User: The target is an ASCH domain-containing protein from unclassified Eubacteriales: MAIITFSFSGVYKDALISKQKTASIVLGDKKIGVGESVLVTVSDEDNLYDGNSLNIIGTGVIKKEEVKLVKDIDEGQAKRCSYNNISELKEGLKHWYDADDRTVVTYFEFDIEFRGETNYEKSK

The starting minibinder is: NEIEREMKEFAEEAKKTKTMEELQRIVAVMFRRYGDGPGKPESILRVPKELNRVLLSLGEKYLSQ

This is the structural model for those sequences.
């Protein structure tokens, strides 16, 4: 029984809010369950938080999860993670995690609700 | 077992919060202790369902203010 609380680099904040980024990849078998609700945070910094700059910006629901090897990630998945293509995604995974084609990862798709936007009250 | 006890303590501390800033500090401690470490573009934290319910409820409350 588990839940993802996503902590993202602040560089992803605009992509998350605009729904350009609707997916994430994390190392290992980190399945928690489709339909689970998660708290979403972003850091103030260009890299992932250091424990002092975390901001809660919304909640999300896990729509899809898939445990797979890096080599099996496709172009659509890379684009939903806000990379231009699979090569850029793999370069990032190598840089951040020293991952290669045989590294096990979990791919998530999610839907995030951001709060503070009251203008949509009328469209309820 | 020690992780289980700490997770229950986090839930109780979260329930005592009154502001988003207080809740954020608790979540930050959780990520520091149990997250993937700094320098990653994204990270997850798996927690017991009871703690998640508390965090989501308080997060929704403070976000709506």
């Amino acid at each position: 029984m588990a839940i993802i609380t996503f902590s993202f680099s602040g560089v992803y904040k605009d992509a998350l809010i605009s729904k350009q980024k609707t997916a994430s990849i994390v190392l290992g078998d980190k399945k928690i369950g489709v339909g689970e609700s998660v708290l979403v945070t972003v850091s103030d910094e260009d890299n992932l938080y250091d424990g002092n700059s975390l901001n809660i910006i919304g909640t999300g629901v896990i729509k899809k999860e898939e445990v797979k090897l890096v080599k099996d990630i496709d172009e659509g998945q890379a684009k939903r993670c806000s990379y231009n293509n699979i090569s850029e995604l793999k370069e990032g995974l190598k840089h951040w995690y020293d991952a290669d084609d045989r590294t096990v990862v979990t791919y998530f798709e999610f839907d995030i609700e951001f709060r503070g936007e009251t203008n949509y009250e009328k469209s309820k | 077992n020690e992780i289980e006890r700490e997770m229950k303590e986090f839930a109780e501390e979260a329930k005592k919060t009154k502001t988003m800033e207080e809740l954020q500090r608790i979540v930050a401690v959780m990520f520091r202790r149990y997250g993937d470490g700094p320098g990653k573009p994204e990270s997850i934290l798996r927690v017991p369902k009871e703690l998640n319910r508390v965090l989501l409820s308080l997060g929704e409350k403070y976000l709506s203010q």

How does it sit?

Advisor: The binder's strand pairs with the target's around Thr5 and Ser7, and the preceding loop reaches target Tyr12, Trp96 and Tyr97. Its second helix covers target Leu54 and Ile56, while its third runs from target Ile3 past Leu39 to Arg115. Every structure and binding effect discussed here is computed, not measured.

User: Binder Val27 rests against target Leu54. What does Val27Thr do?

Advisor: It ranks about the same, so the start remains the reference. The similarly shaped threonine still meets Leu54.

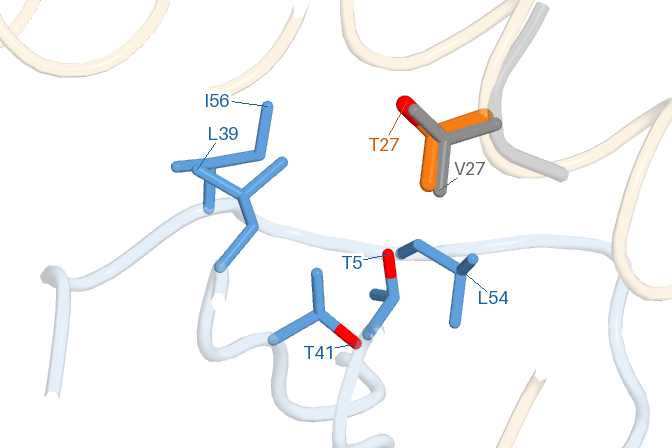
Val27Thr near target Leu54 and Ile56, with the old side chain gray, the new one orange and target residues blue. In every panel, a dashed line is a polar contact in that particular model; the text goes by what most predictions agree on, which may be fewer bonds.

User: And Asn52Lys? The asparagine touches target Ile3 and hydrogen-bonds to the Ser37 backbone.

Advisor: Predicted binding is stronger, making this the reference. Lysine keeps those contacts and adds, on the target, Ile4, a hydrogen bond to the Ile3 backbone and a salt bridge with Glu36. Its length and charge probably both help.

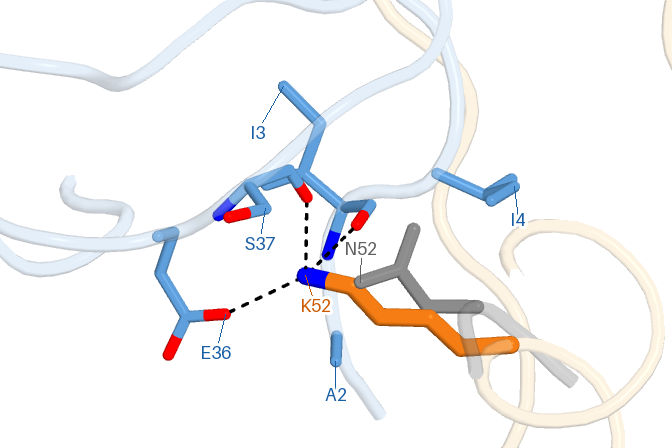
Asn52Lys with target Ile3, Ile4, Glu36 and Ser37.

User: What about Asp36Glu+Leu55Glu+Leu56Ile? Asp36 grazes target Val26 and Lys30, Leu55 meets target Ile4, and Leu56 meets target Leu39.

Advisor: This variant ranks far worse, with no reliable placement on the target. A charge beside nonpolar Ile4 may be costly, but no mutation is isolated.

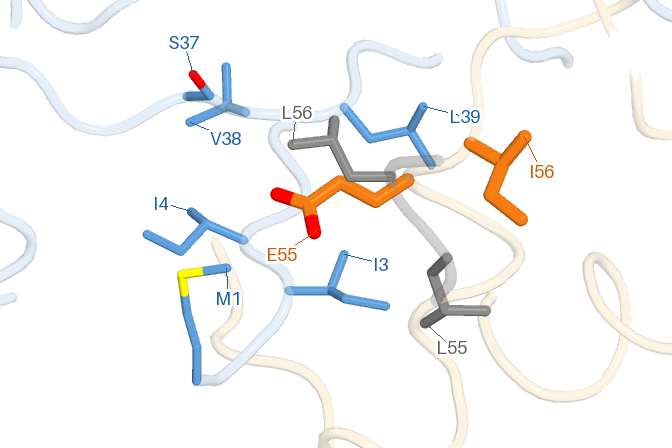
Leu55Glu and Leu56Ile near target Ile4 and Leu39.

User: Binder Phe31 lies against target Ser7 and Leu54. How does Phe31Glu fare?

Advisor: The predicted effect is neutral, and the reference stays. Glutamate hydrogen-bonds to target Thr5 and Ser7 and touches Tyr49 and Leu54, perhaps compensating for the lost ring.

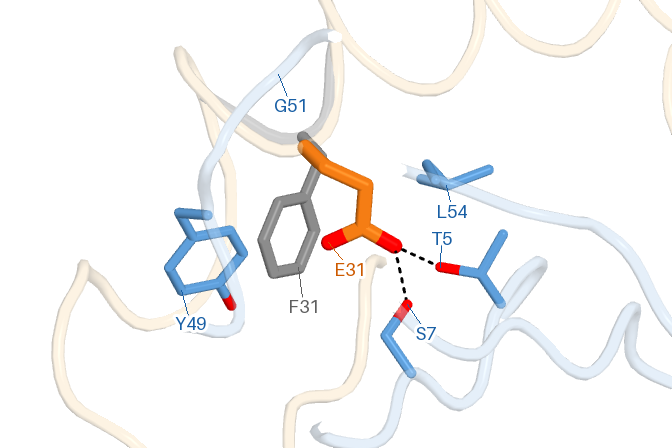
Phe31Glu with target Thr5, Ser7, Tyr49 and Leu54.

User: Take Val47Ile. The valine pairs backbones with target Ala2 and touches Ile4.

Advisor: It underperforms badly in silico. Isoleucine only skims target Met1 and Ala2, and the pairing disappears, suggesting that this larger branched shape dislodges the strand's end.

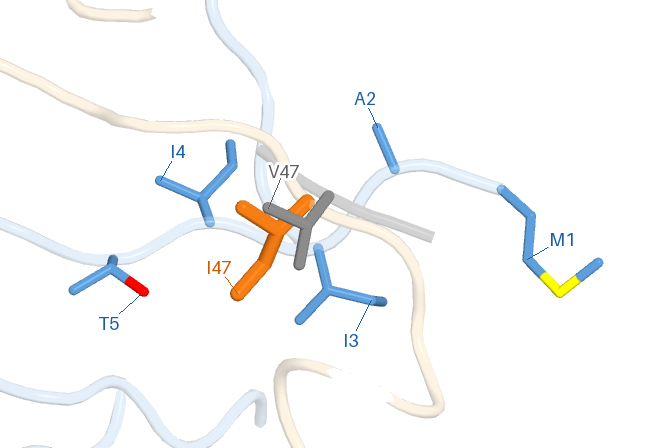
Val47Ile near target Met1, Ala2 and Ile4.

User: Binder Lys52 links target Ile3, Ile4, Glu36 and Ser37. What happens with Lys52His?

Advisor: Predicted binding is weaker. Only the Ile4 contact survives, probably because histidine is shorter and mostly uncharged.

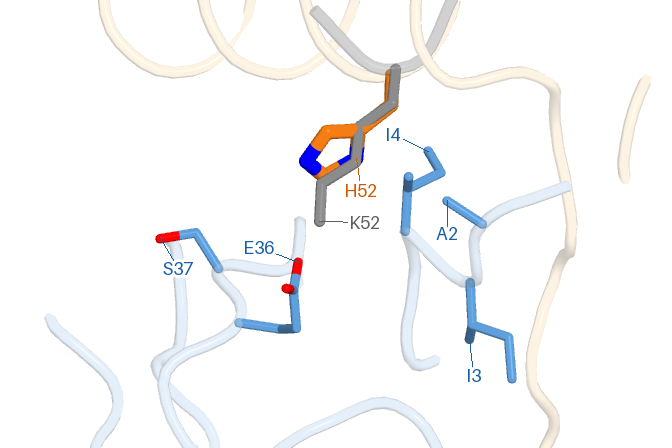
Lys52His with target Ile3, Ile4, Glu36 and Ser37.

User: And Phe31Glu+Ser43Val? Phe31 meets target Ser7 and Leu54, while Ser43 pairs backbones with that same Ser7.

Advisor: The ranking is essentially unchanged, so neither is kept. Glu31 again hydrogen-bonds to target Thr5 and Ser7. Val43 preserves the pairing and adds target Leu48, without evident benefit.

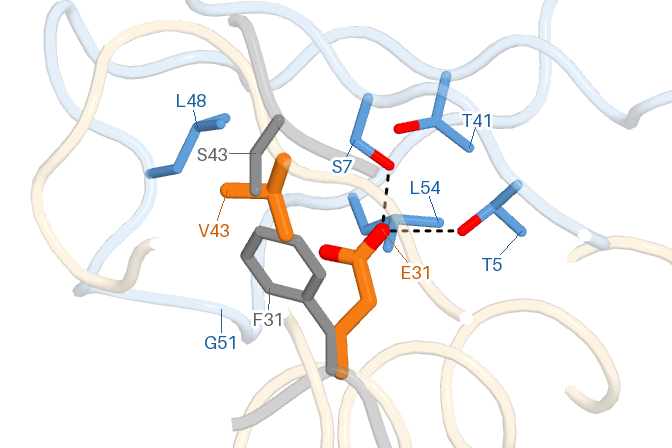
Phe31Glu+Ser43Val near target Thr5, Ser7, Leu48 and Leu54.

User: How about Ser43Arg+Lys52Asn? Ser43 pairs with target Ser7, and Lys52 holds target Ile3, Ile4, Glu36 and Ser37.

Advisor: The variant ranks worse. Arg43 keeps the pairing, but Asn52 gives up target Glu36 and Ile3. That loss fits the earlier results at 52, though arginine may contribute.

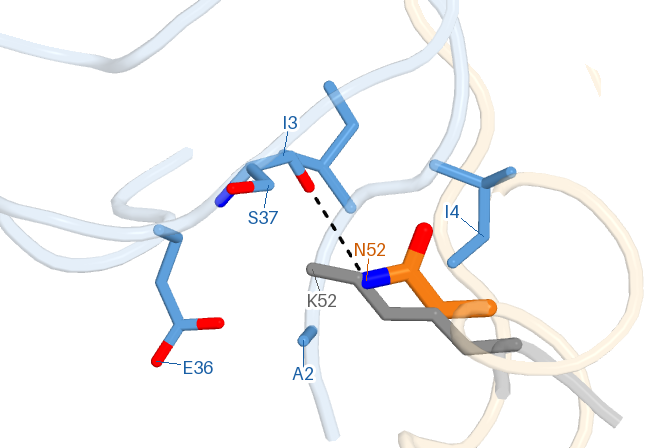
Lys52Asn with target Ile3, Glu36 and Ser37.

User: Consider Leu45Ser+Val47Leu+Leu63Thr. Leu45 pairs with target Ile4 and Thr5, Val47 with target Ala2, and both touch Ile4. Leu63 covers target Ile56, Gly58 and Arg115.

Advisor: The predicted effect is strongly negative. Backbone pairing persists, but Ser45 trades packing against target Ile4 for a hydrogen bond to Thr5, and Thr63 merely brushes the target. Lost nonpolar coverage is a plausible cause, with each mutation's share unknown.

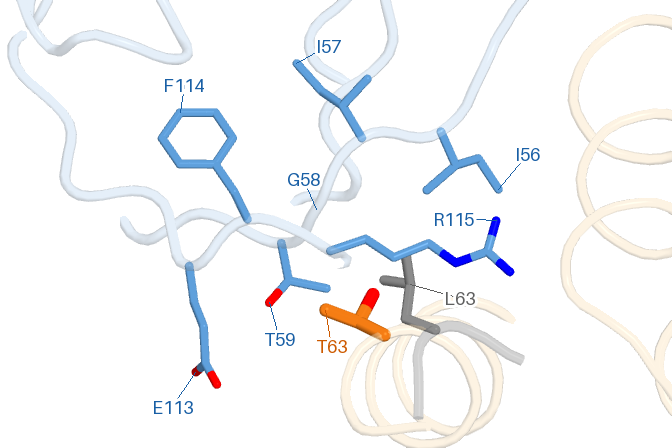
Leu63Thr near target Ile56, Gly58 and Arg115.

User: What of Arg32Lys+Glu42Asp+Leu56Ala? Arg32 hydrogen-bonds to target Asn52. Glu42 touches target Phe8, hydrogen-bonds to Ser24 and forms a salt bridge with Lys21. Leu56 meets target Leu39.

Advisor: Predicted binding is much weaker, and no dependable arrangement emerges. All three side chains shorten and may fall short of their partners, but there are no contacts to confirm it.

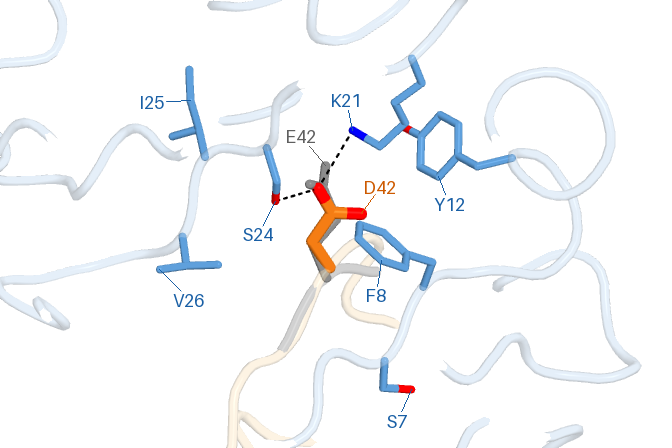
Glu42Asp near target Phe8, Lys21 and Ser24.

User: And Phe31Glu+Pro38Phe+Glu42Ile? Phe31 touches target Ser7 and Leu54, Pro38 has no steady partner, and Glu42 engages target Phe8, Lys21 and Ser24.

Advisor: This outperforms the reference in silico and replaces it. Glu31 hydrogen-bonds to target Thr5 and Ser7, and Phe38 grazes target Tyr49 and Asp50. Ile42 exchanges polar links for target Phe8, Val26 and Phe108, a nonpolar patch that plausibly suits it. Phe31Glu alone is neutral, which points to the other two or to the combination.

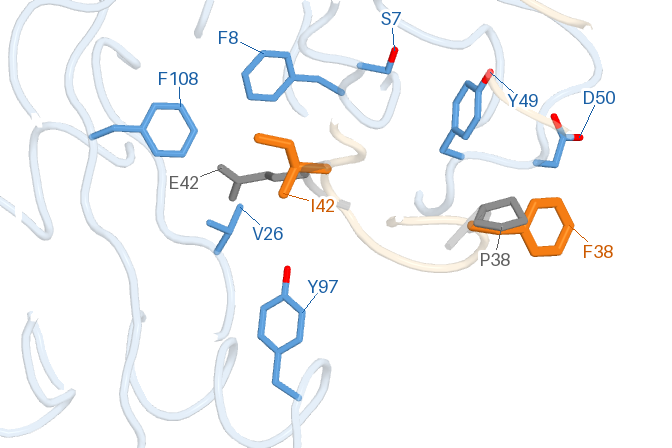
Pro38Phe and Glu42Ile with target Phe8, Val26, Tyr49, Asp50 and Phe108.

User: Binder Glu31 now contacts target Thr5, Ser7, Tyr49 and Leu54, and binder Leu55 touches target Ile4. What does Glu31Pro+Leu55Val do?

Advisor: It ranks far worse. Val55 still meets Ile4, but Pro31 loses the hydrogen bonds, and binder Leu45 stops pairing with target Thr5. Since phenylalanine manages without those side-chain bonds, helix distortion by proline is a likelier cause, though Val55 may matter too.

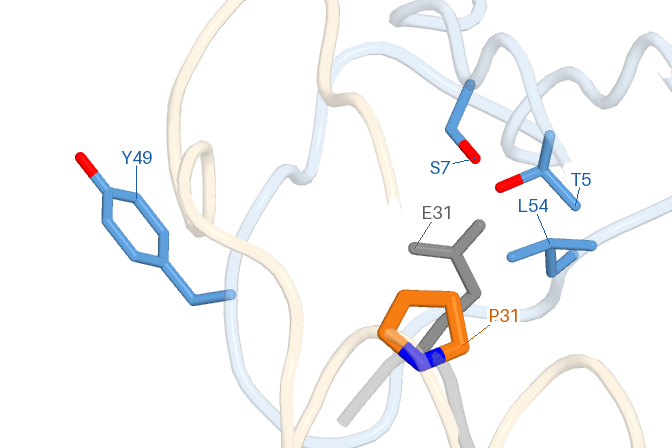
Glu31Pro near target Thr5, Ser7, Tyr49 and Leu54.

User: And Lys40Leu? The lysine hydrogen-bonds to the backbone of target Trp96 and leans on Tyr97.

Advisor: Predicted binding holds level, and Lys40 stays. Leucine lies against both aromatic residues, which may offset the missing hydrogen bond.

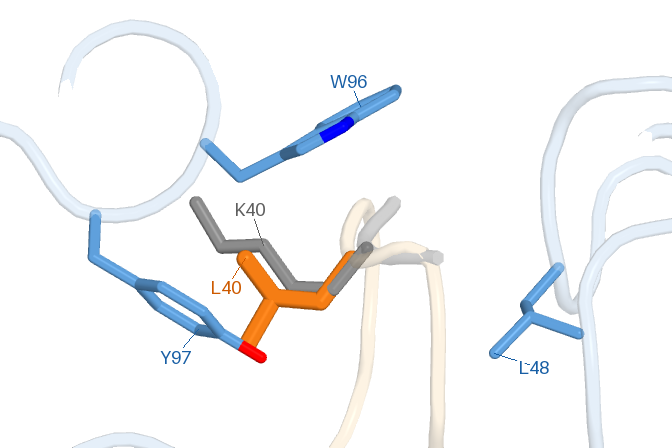
Lys40Leu with target Trp96 and Tyr97.

User: What about Ser43Val+Glu60Arg? Ser43 pairs with target Ser7, and Glu60 lightly contacts target Thr59.

Advisor: The predicted effect is positive, and both enter the reference. Val43 keeps the pairing and meets target Tyr49, Arg60 hydrogen-bonds to target Ser37, and binder Phe38 gains target Gly51. Valine's earlier neutral showing hints at arginine, but its surroundings have changed, so the credit is unresolved.

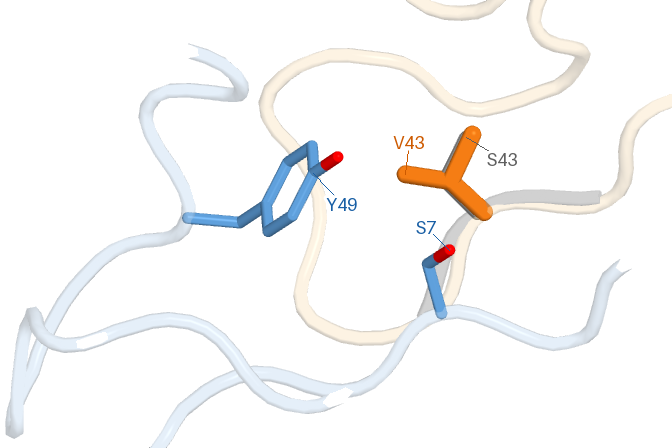
Ser43Val with target Ser7 and Tyr49.

User: With binder Val43 pairing to target Ser7 and touching Tyr49, how does Val43Glu compare?

Advisor: Predicted binding is far weaker. The pairing remains, but the Tyr49 contact goes, as do binder Glu31's hydrogen bond to it and binder Phe38's contacts with target Asp50 and Gly51. Serine is tolerated here, so a larger, charged side chain probably unsettles this cluster.

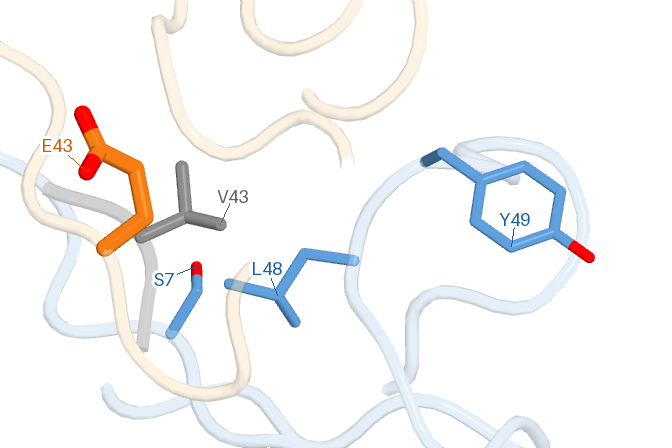
Val43Glu near target Ser7, Leu48 and Tyr49.

User: Binder Pro41 pairs backbones with target Ser9 and nestles against Tyr12 and Trp96. What about Pro41Ala?

Advisor: It underperforms in silico. Alanine keeps Ser9 and Trp96 but loses Tyr12, so proline's ring likely fills the site better and may stiffen the loop.

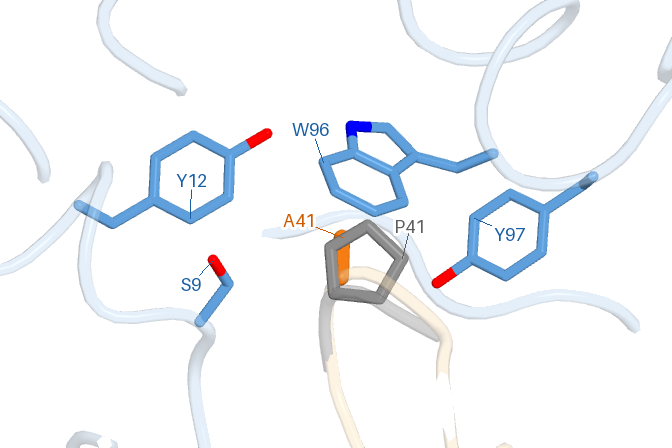
Pro41Ala with target Ser9, Tyr12 and Trp96.

User: And Leu45Phe+Arg46Ala? Leu45 pairs with target Ile4 and Thr5 and rests on Ile4, while Arg46 touches target Ala2 and Ile3.

Advisor: The variant ranks far worse. Ala46 retains its neighbours and adds target Met1. Phe45 touches target Ile4 and Thr5 but loses the backbone bond to Thr5. The ring may crowd the strand pairing, although removing arginine could also cost something.

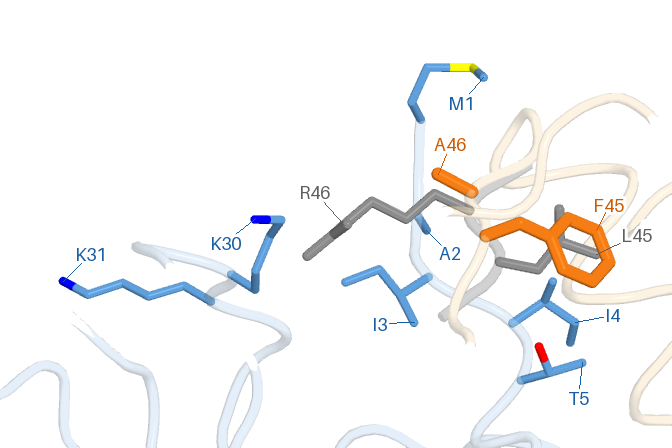
Leu45Phe+Arg46Ala near target Ala2, Ile3, Ile4 and Thr5.

User: Which design comes out best, and what does this target want?

Advisor: The best carries Phe31Glu+Pro38Phe+Glu42Ile+Ser43Val+Asn52Lys+Glu60Arg and ranks far better than the start, with a confidently predicted interface: NEIEREMKEFAEEAKKTKTMEELQRIVAVMERRYGDGFGKPIVILRVPKELKRVLLSLGRKYLSQ

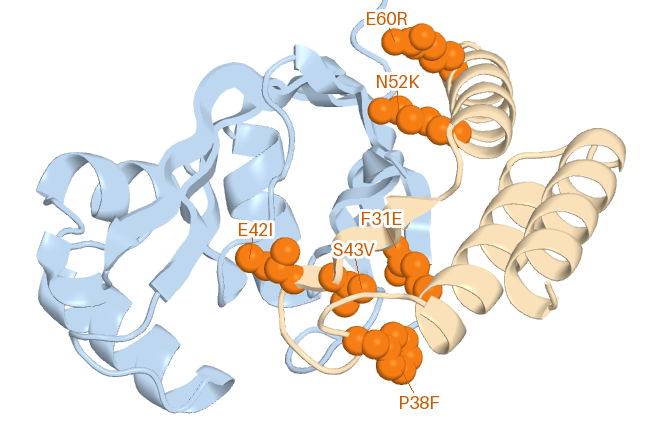
The final complex, target pale blue and binder pale orange, with side chains that differ from the start as orange spheres.

The predictions favor a binder strand paired along the target from Ala2 to Ser9, with Pro41 against target Tyr12 and Trp96, a small uncharged residue at 43, and Leu45 and Val47 over target Ile4. Lysine at binder position 52, reaching target Glu36, is the clearest single gain. Phe38, Ile42 beside target Phe8 and Val26, and Arg60 at target Ser37 are favored only as parts of combinations. Binder positions 27, 31 and 40 each accept a polar or a nonpolar option.

The predictions disfavor glutamate at binder position 43, isoleucine at 47, alanine at 41 and shorter side chains at 52. On evidence from combined mutations only, they also argue against proline at 31 and against replacing the leucines at 45, 55, 56 and 63, which cover nonpolar target surface at Ile4, Leu39 and Ile56.